Q: The target is a helix-turn-helix transcriptional regulator from Lactobacillales.

Target sequence: MTINIERLDILIDERSSKAKVAKEIGIDRSTFYRKLKGQGRGFSIEEAQKIAESVPLSNQEAIEIFFGKKVAKTLLVKKVEEVG

Starting minibinder: GALALRLKLAVAIQESTEAAEKEGDDSKAARRRLFHNVWKDVANVIDDFIENTPGLSERAKRRLRTLRNKIEKGKVSADVEPVLSAAERIVENN

This is the structural model for those sequences.
Amino acid sequence: MTINIERLDILIDERSSKAKVAKEIGIDRSTFYRKLKGQGRGFSIEEAQKIAESVPLSNQEAIEIFFGKKVAKTLLVKKVEEVG
Amino acid sequence: GALALRLKLAVAIQESTEAAEKEGDDSKAARRRLFHNVWKDVANVIDDFIENTPGLSERAKRRLRTLRNKIEKGKVSADVEPVLSAAERIVENN
């Protein structure tokens, strides 16, 4: 399951800015832009927490962006469909 | 087995995030609790699997403990899928 980078990018621009978020979470702007483009390892757990505080994201938005919804149910349905 | 661990991790994440949604708290403290609780629950599932799985090699246990420690330090990717895949592969390569 992949982080919803597109939604995160939009919310950053609506509520703050990429430059401001990068500064607030303590990483250089070029590294932040690279991670937003999905390059390299992406955001660490620590960085994701700080981003959620900085934008800010609601709990629901942070869950949808970083964790997705119904991860366990989706996995179980796919397993049943593949077996069946 | 490997798939069982992957599923338990996915369930832990889903249950922890559902609990956070039900709280309805949008403070900065709530965001910190969200990330802390989800990833602590993941670490605990890994620890329980290590302790309770017969036939798990010492190499697989060491690799799972290393992954667990990185999770606790917040130094792994926040993307759930790489974490689930890493745990699954360690057990597959037992």
């Amino acid at each position: 399951m992949t982080i919803n980078i597109e939604r995160l990018d939009i919310l950053i621009d609506e509520r703050s800015s990429k430059a401001k978020v990068a500064k607030e979470i303590g990483i250089d702007r070029s590294t932040f832009y690279r991670k937003l483009k999905g390059q390299g390892r992406g955001f660490s757990i620590e960085e994701a927490q700080k981003i959620a505080e900085s934008v800010p994201l609601s709990n629901q938005e942070a869950i949808e962006i970083f964790f997705g919804k119904k991860v366990a149910k989706t996995l179980l349905v796919k397993k049943v469909e593949e077996v069946g | 087995g490997a798939l069982a661990l992957r599923l338990k991790l996915a369930v832990a994440i889903q249950e922890s995030t559902e609990a956070a949604e039900k709280e309805g708290d949008d403070s900065k403290a709530a965001r910190r609790r969200l990330f802390h609780n989800v990833w602590k629950d993941v670490a605990n599932v890994i620890d329980d699997f290590i302790e309770n799985t017969p036939g798990l090699s010492e190499r697989a246990k060491r690799r799972l403990r290393t992954l667990r420690n990185k999770i606790e330090k917040g130094k792994v990717s926040a993307d759930v899928e790489p974490v689930l895949s890493a745990a699954e592969r360690i057990v597959e390569n037992n």

A: All structures and outcomes here come from comparing computed models, not from measurements.

Q: What does the first trial, R32Q+L34N in the binder's second helix, do?

A: Predicted binding is much weaker, so the start remains the working design. Binder R32 lies against target Q49, whereas Q32 hydrogen-bonds to target E53. Binder L34 covers the target's hydrophobic I63 and F67, and N34 leaves them to hydrogen-bond with target N59. Losing that nonpolar cover is a plausible cost, though this trial cannot separate the swaps.

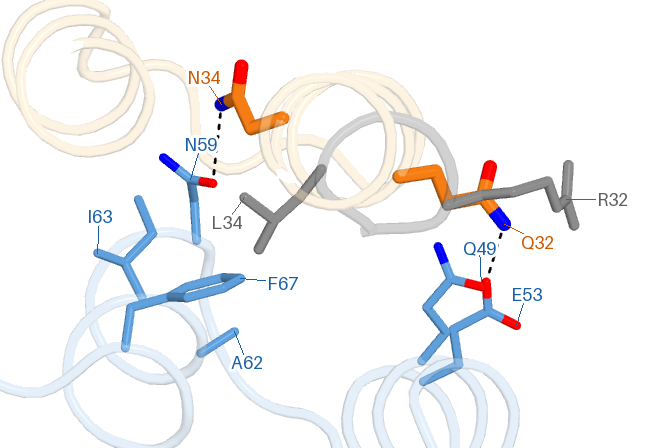
R32Q+L34N near target Q49, E53, N59, I63 and F67, with old side chains gray, new ones orange and target residues blue. Dashes in these pictures mark polar contacts in a single prediction; a bond that most other predictions lack is treated as absent in the text.

Q: What about F35A, in the same helix?

A: It is expected to hurt badly and is dropped. The binder's F35 ring sits among target A48, Q49, A52, F66 and F67. With alanine, the prediction finds no reliable way for the proteins to fit together. The ring probably anchors the helix, filling a space that a methyl group cannot.

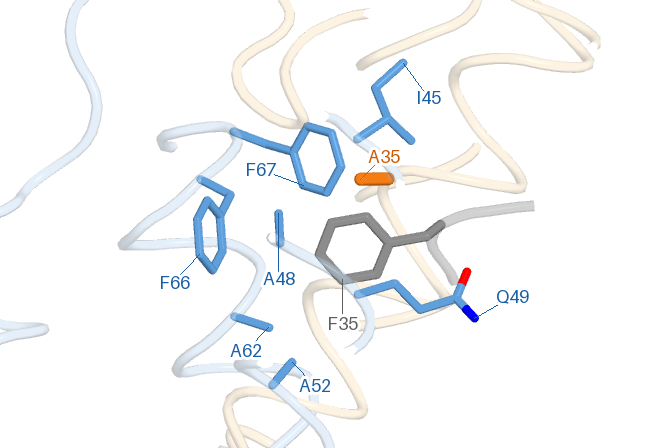
F35A, with the variant laid onto the earlier design's pose, beside target A48, Q49, A52, F66 and F67.

Q: And K28R+I71M, in the second and third helices?

A: Predicted affinity decreases sharply, and neither swap is kept. Binder residue 28 meets target E53 as either lysine or arginine, and residue 71 only grazes target I45 before and after. Elsewhere, binder R31 shifts its contacts and binder A78 loses touch with I45. These small changes do not readily explain so large a loss.

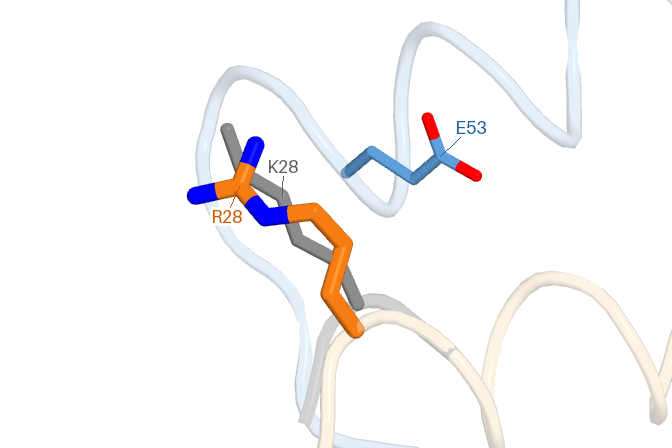
K28R beside target E53.

Q: How does T17W, in the first helix, fare?

A: It is computed to be strongly unfavorable and is discarded. Binder T17 rests against target I63 and F67. Tryptophan keeps those partners and also reaches target K69 and A72, so lost contact at this position is not the explanation. The large ring may be too bulky to let the helix sit comfortably.

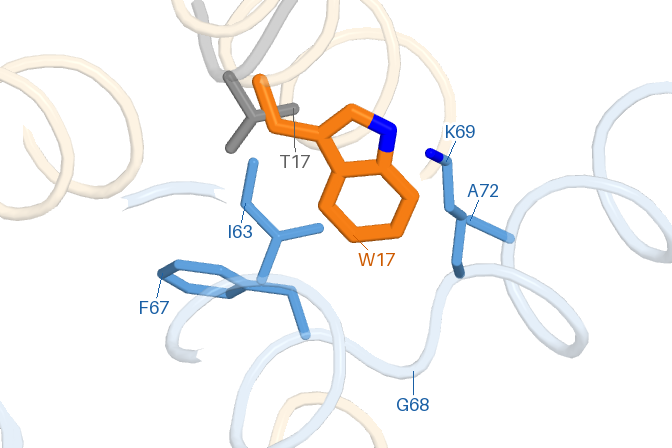
T17W with target I63, F67, K69 and A72.

Q: What happens with L34S?

A: Predicted binding is far weaker, and leucine stays. Like the earlier asparagine, binder S34 gives up target I63 and F67 for a hydrogen bond to target N59. This time the swap stands alone. Both results suggest that a polar bond here is poor compensation for uncovering a hydrophobic patch.

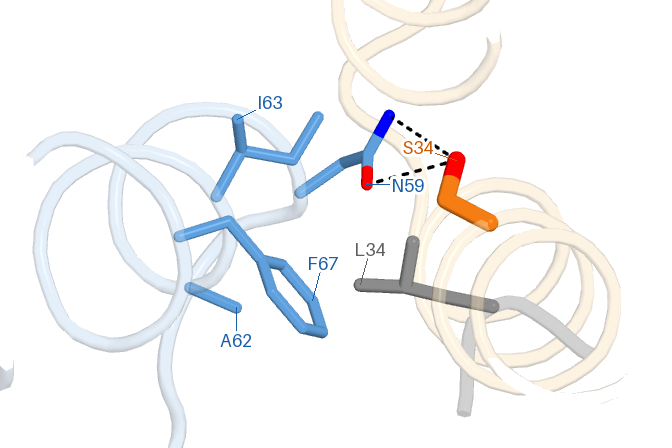
L34S with target N59, I63 and F67.

Q: What does P82Y+L84M do in the fourth helix?

A: The pair is expected to help, and the variant becomes the working design. Neither original residue has a lasting contact with the target. Binder Y82 now lies against target R41, while M84 just brushes target V71. Binder S77 also gains a hydrogen bond to R41's backbone, and binder E81 meets target T2, although binder R32 leaves target Q49. An aromatic ring is a good partner for arginine, and replacing proline may relax the helix, but neither swap can be credited alone.

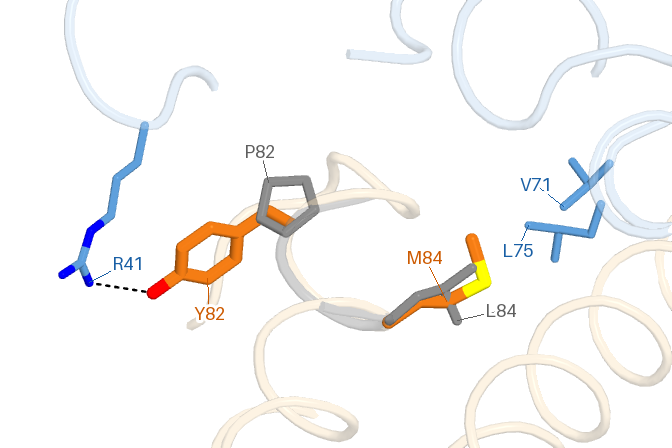
P82Y+L84M with target R41, V71 and L75.

Q: With those swaps in place, what about L7Y in the first helix?

A: Predicted affinity is essentially unchanged, so the swap is not adopted. Binder residue 7 leans on target L75 as either leucine or tyrosine, suggesting that either large side chain supplies enough nonpolar surface. A new salt bridge between binder E21 and target K69 brings no evident net gain.

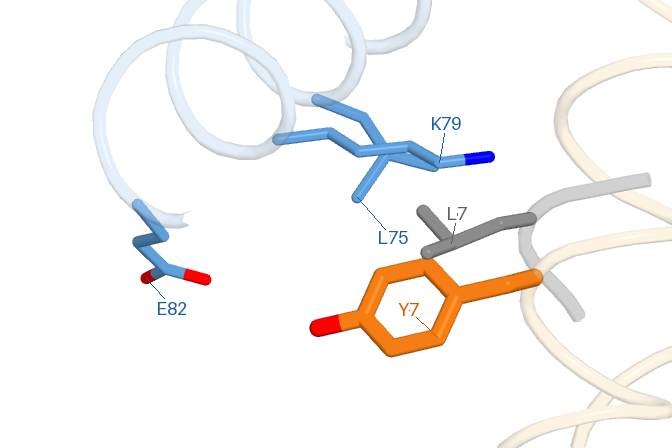
L7Y with target L75, K79 and E82.

Q: And K28R by itself?

A: It is computed to be neutral, and lysine stays. Arginine makes fuller contact with target E53, which binder K28 only skims in the working design, and both carry a positive charge. This points toward I71M, or the combination, as the earlier problem, although the working design has changed since then.

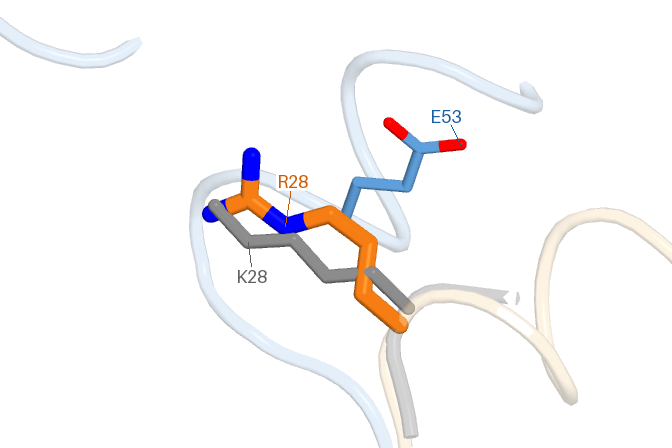
K28R next to target E53.

Q: What does V76I do, in the loop before the fourth helix?

A: Predicted binding stays about level, and the swap is not carried forward. Both valine and isoleucine touch the side chain of target I45 and form a backbone hydrogen bond with it. The binder's extra carbon apparently adds little to an arrangement that is already satisfied.

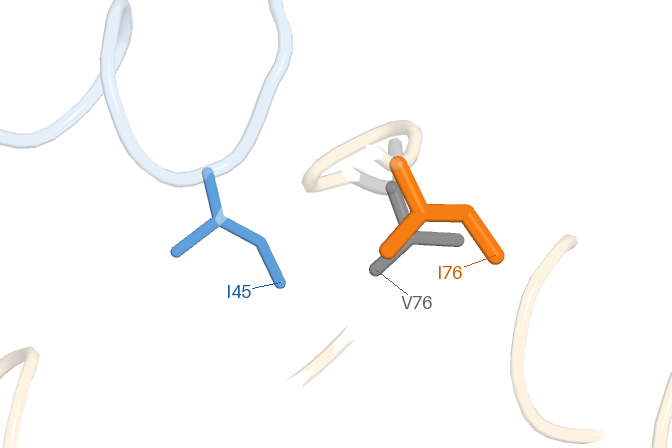
V76I against target I45.

Q: How about S77D+V80I, in that loop and the fourth helix?

A: The pair is expected to make little difference and is set aside. Binder S77 hydrogen-bonds to the backbone of target R41, while D77 bonds to and touches the neighboring G42. Binder V80 contacts target T2 and F67, and I80 keeps F67 while trading T2 for V71. Each position retains its polar or nonpolar role, which may explain the tolerance.

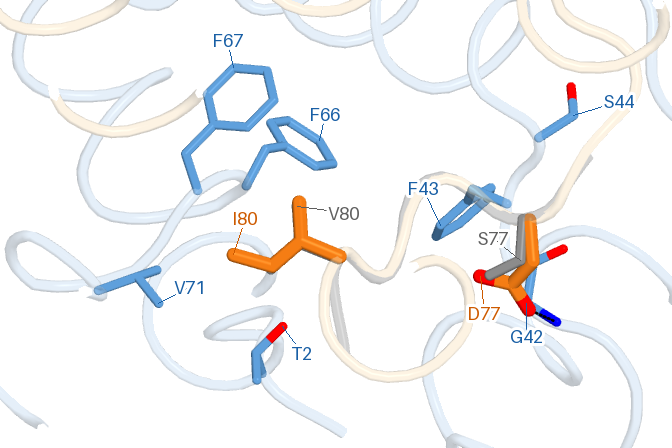
S77D+V80I with target T2, G42, F67 and V71.

Q: What follows from E81D, also in the fourth helix?

A: Predicted affinity hardly moves, so glutamate stays. Binder E81 rests against target T2, and the shorter aspartate scarcely reaches it. That contact seems to contribute little.

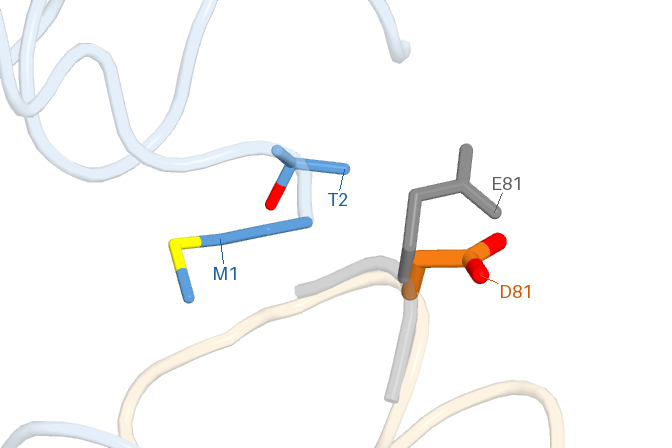
E81D near target M1 and T2.

Q: What about G74P+K75Y, in the loop after the third helix?

A: This is computed to be highly unfavorable, and both swaps are rejected. Binder G74 forms a backbone hydrogen bond with target E46, and binder K75 makes a salt bridge to the same residue. Both links disappear: P74 bonds through its backbone to target S44, which Y75 only brushes. Binder V76 also loses its side-chain contact with target I45. Proline restricts a backbone that glycine leaves flexible, and tyrosine removes the positive charge, so either could be responsible.

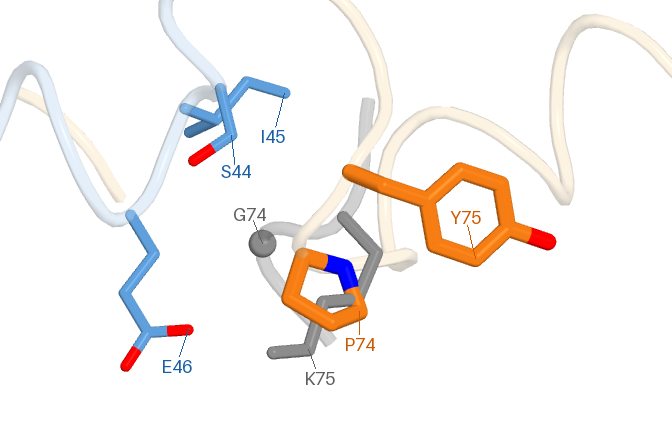
G74P+K75Y with target S44, I45 and E46.

Q: And L34F+F35A, back in the second helix?

A: Predicted affinity decreases steeply, leaving the working design as it is. Binder F34 touches target N59 and I63 but lacks leucine's contact with F67. Binder A35 has no stable partner, vacating the site formed by target A48, Q49, A52, F66 and F67. F35A alone is already very costly in the starting design, so it could account for the loss. A ring placed next door evidently does not replace F35.

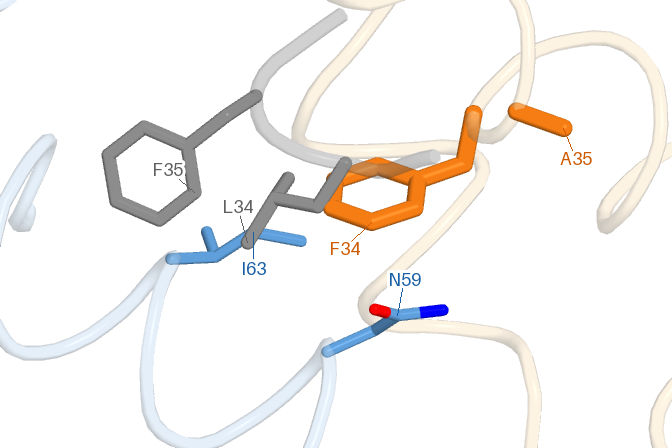
L34F+F35A, with the old binder laid onto the new pose, near target N59 and I63.

Q: What does the charge reversal E21K do in the first helix?

A: It is expected neither to help nor to hurt appreciably, and it is not kept. Both side chains touch target I63, probably through their nonpolar stems. Lysine brings a like charge near target K69, and binder D79 and E81 lose contacts with target T2, yet these changes appear to be tolerated.

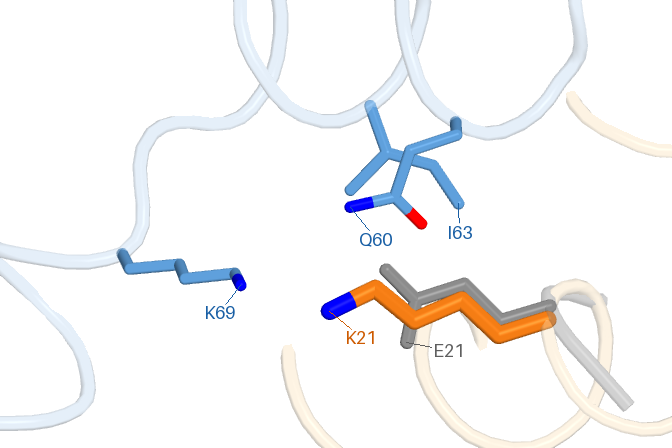
E21K with target Q60, I63 and K69.

Q: How does I13V+D26N fare, in the first helix and the loop after it?

A: Predicted binding is much the same, so the original residues stay. Binder V13 still reaches target F67. Binder N26, like aspartate, touches target S58 and hydrogen-bonds to the backbone of target N59. That bond apparently does not need a negative charge.

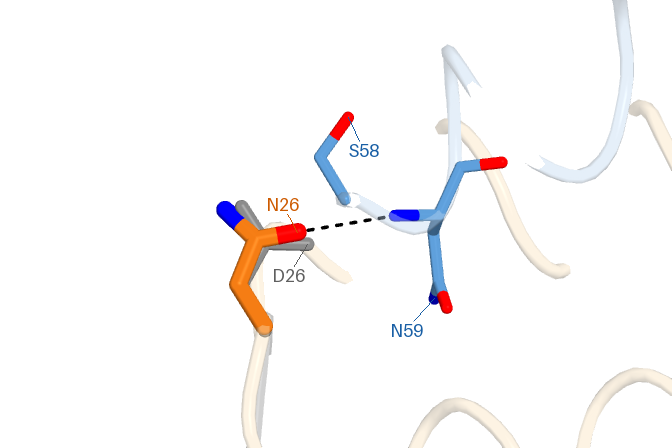
D26N with target S58 and N59.

Q: What about R31L in the second helix?

A: Predicted binding is stronger, and this variant becomes the working design. Binder R31 stretches across target A52, E53, L57, S58 and N59, hydrogen-bonding to N59 and to the backbone of L57. Leucine keeps only A52 and E53, while binder E21 gains contact and a hydrogen bond with target Q60. The shorter reach does not itself explain the gain. A compact nonpolar side chain may suit the surface at A52 and avoid the cost of stripping water from arginine.

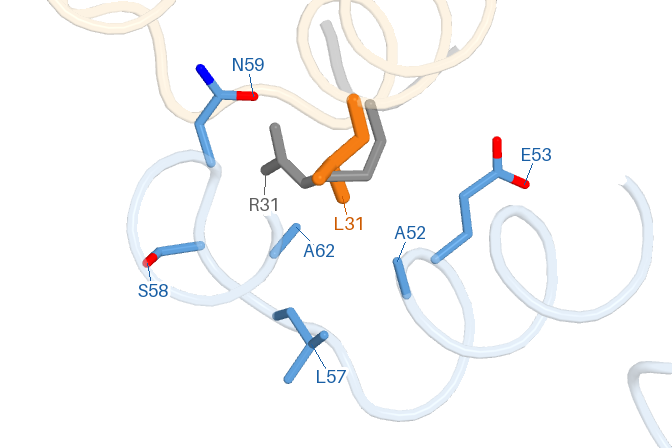
R31L with target A52, E53, L57, S58 and N59.

Q: Which design comes out best overall?

A: The one carrying R31L+P82Y+L84M. Its predicted binding is much stronger than that of the start, and its interface is modelled with confidence.

Final sequence: GALALRLKLAVAIQESTEAAEKEGDDSKAALRRLFHNVWKDVANVIDDFIENTPGLSERAKRRLRTLRNKIEKGKVSADVEYVMSAAERIVENN

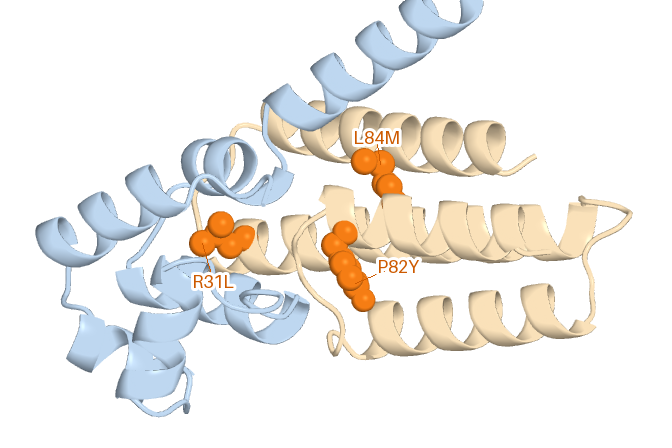
The whole final complex, with the target pale blue, the binder pale orange and side chains that differ from the start as orange spheres.

Q: What does this target want from a binder?

A: The predictions favor nonpolar cover around target F67 and its neighbors I45, A52, I63 and F66. The clearest needs are a large aromatic residue at binder position 35 and a hydrophobic one such as leucine at 34. Binder I13, T17, V38, W39 and V80 also surround F67, though V38 and W39 are untested. At binder position 31, leucine is favored over arginine.

Beside that patch, the models favor keeping the binder loop whose backbone pairs with target F43, I45 and E46, including flexible G74 and positively charged K75. Binder Y82, which touches and hydrogen-bonds to target R41 in the final model, is favored together with M84.

The predictions argue against small polar residues at binder position 34, alanine at 35, tryptophan at 17, and the pairs G74P+K75Y and K28R+I71M. The other swaps tried at 7, 13, 21, 26, 76, 77, 80 and 81, and K28R alone, change predicted affinity little. Throughout, a well-fitting side chain appears to matter more than extra contacts or hydrogen bonds.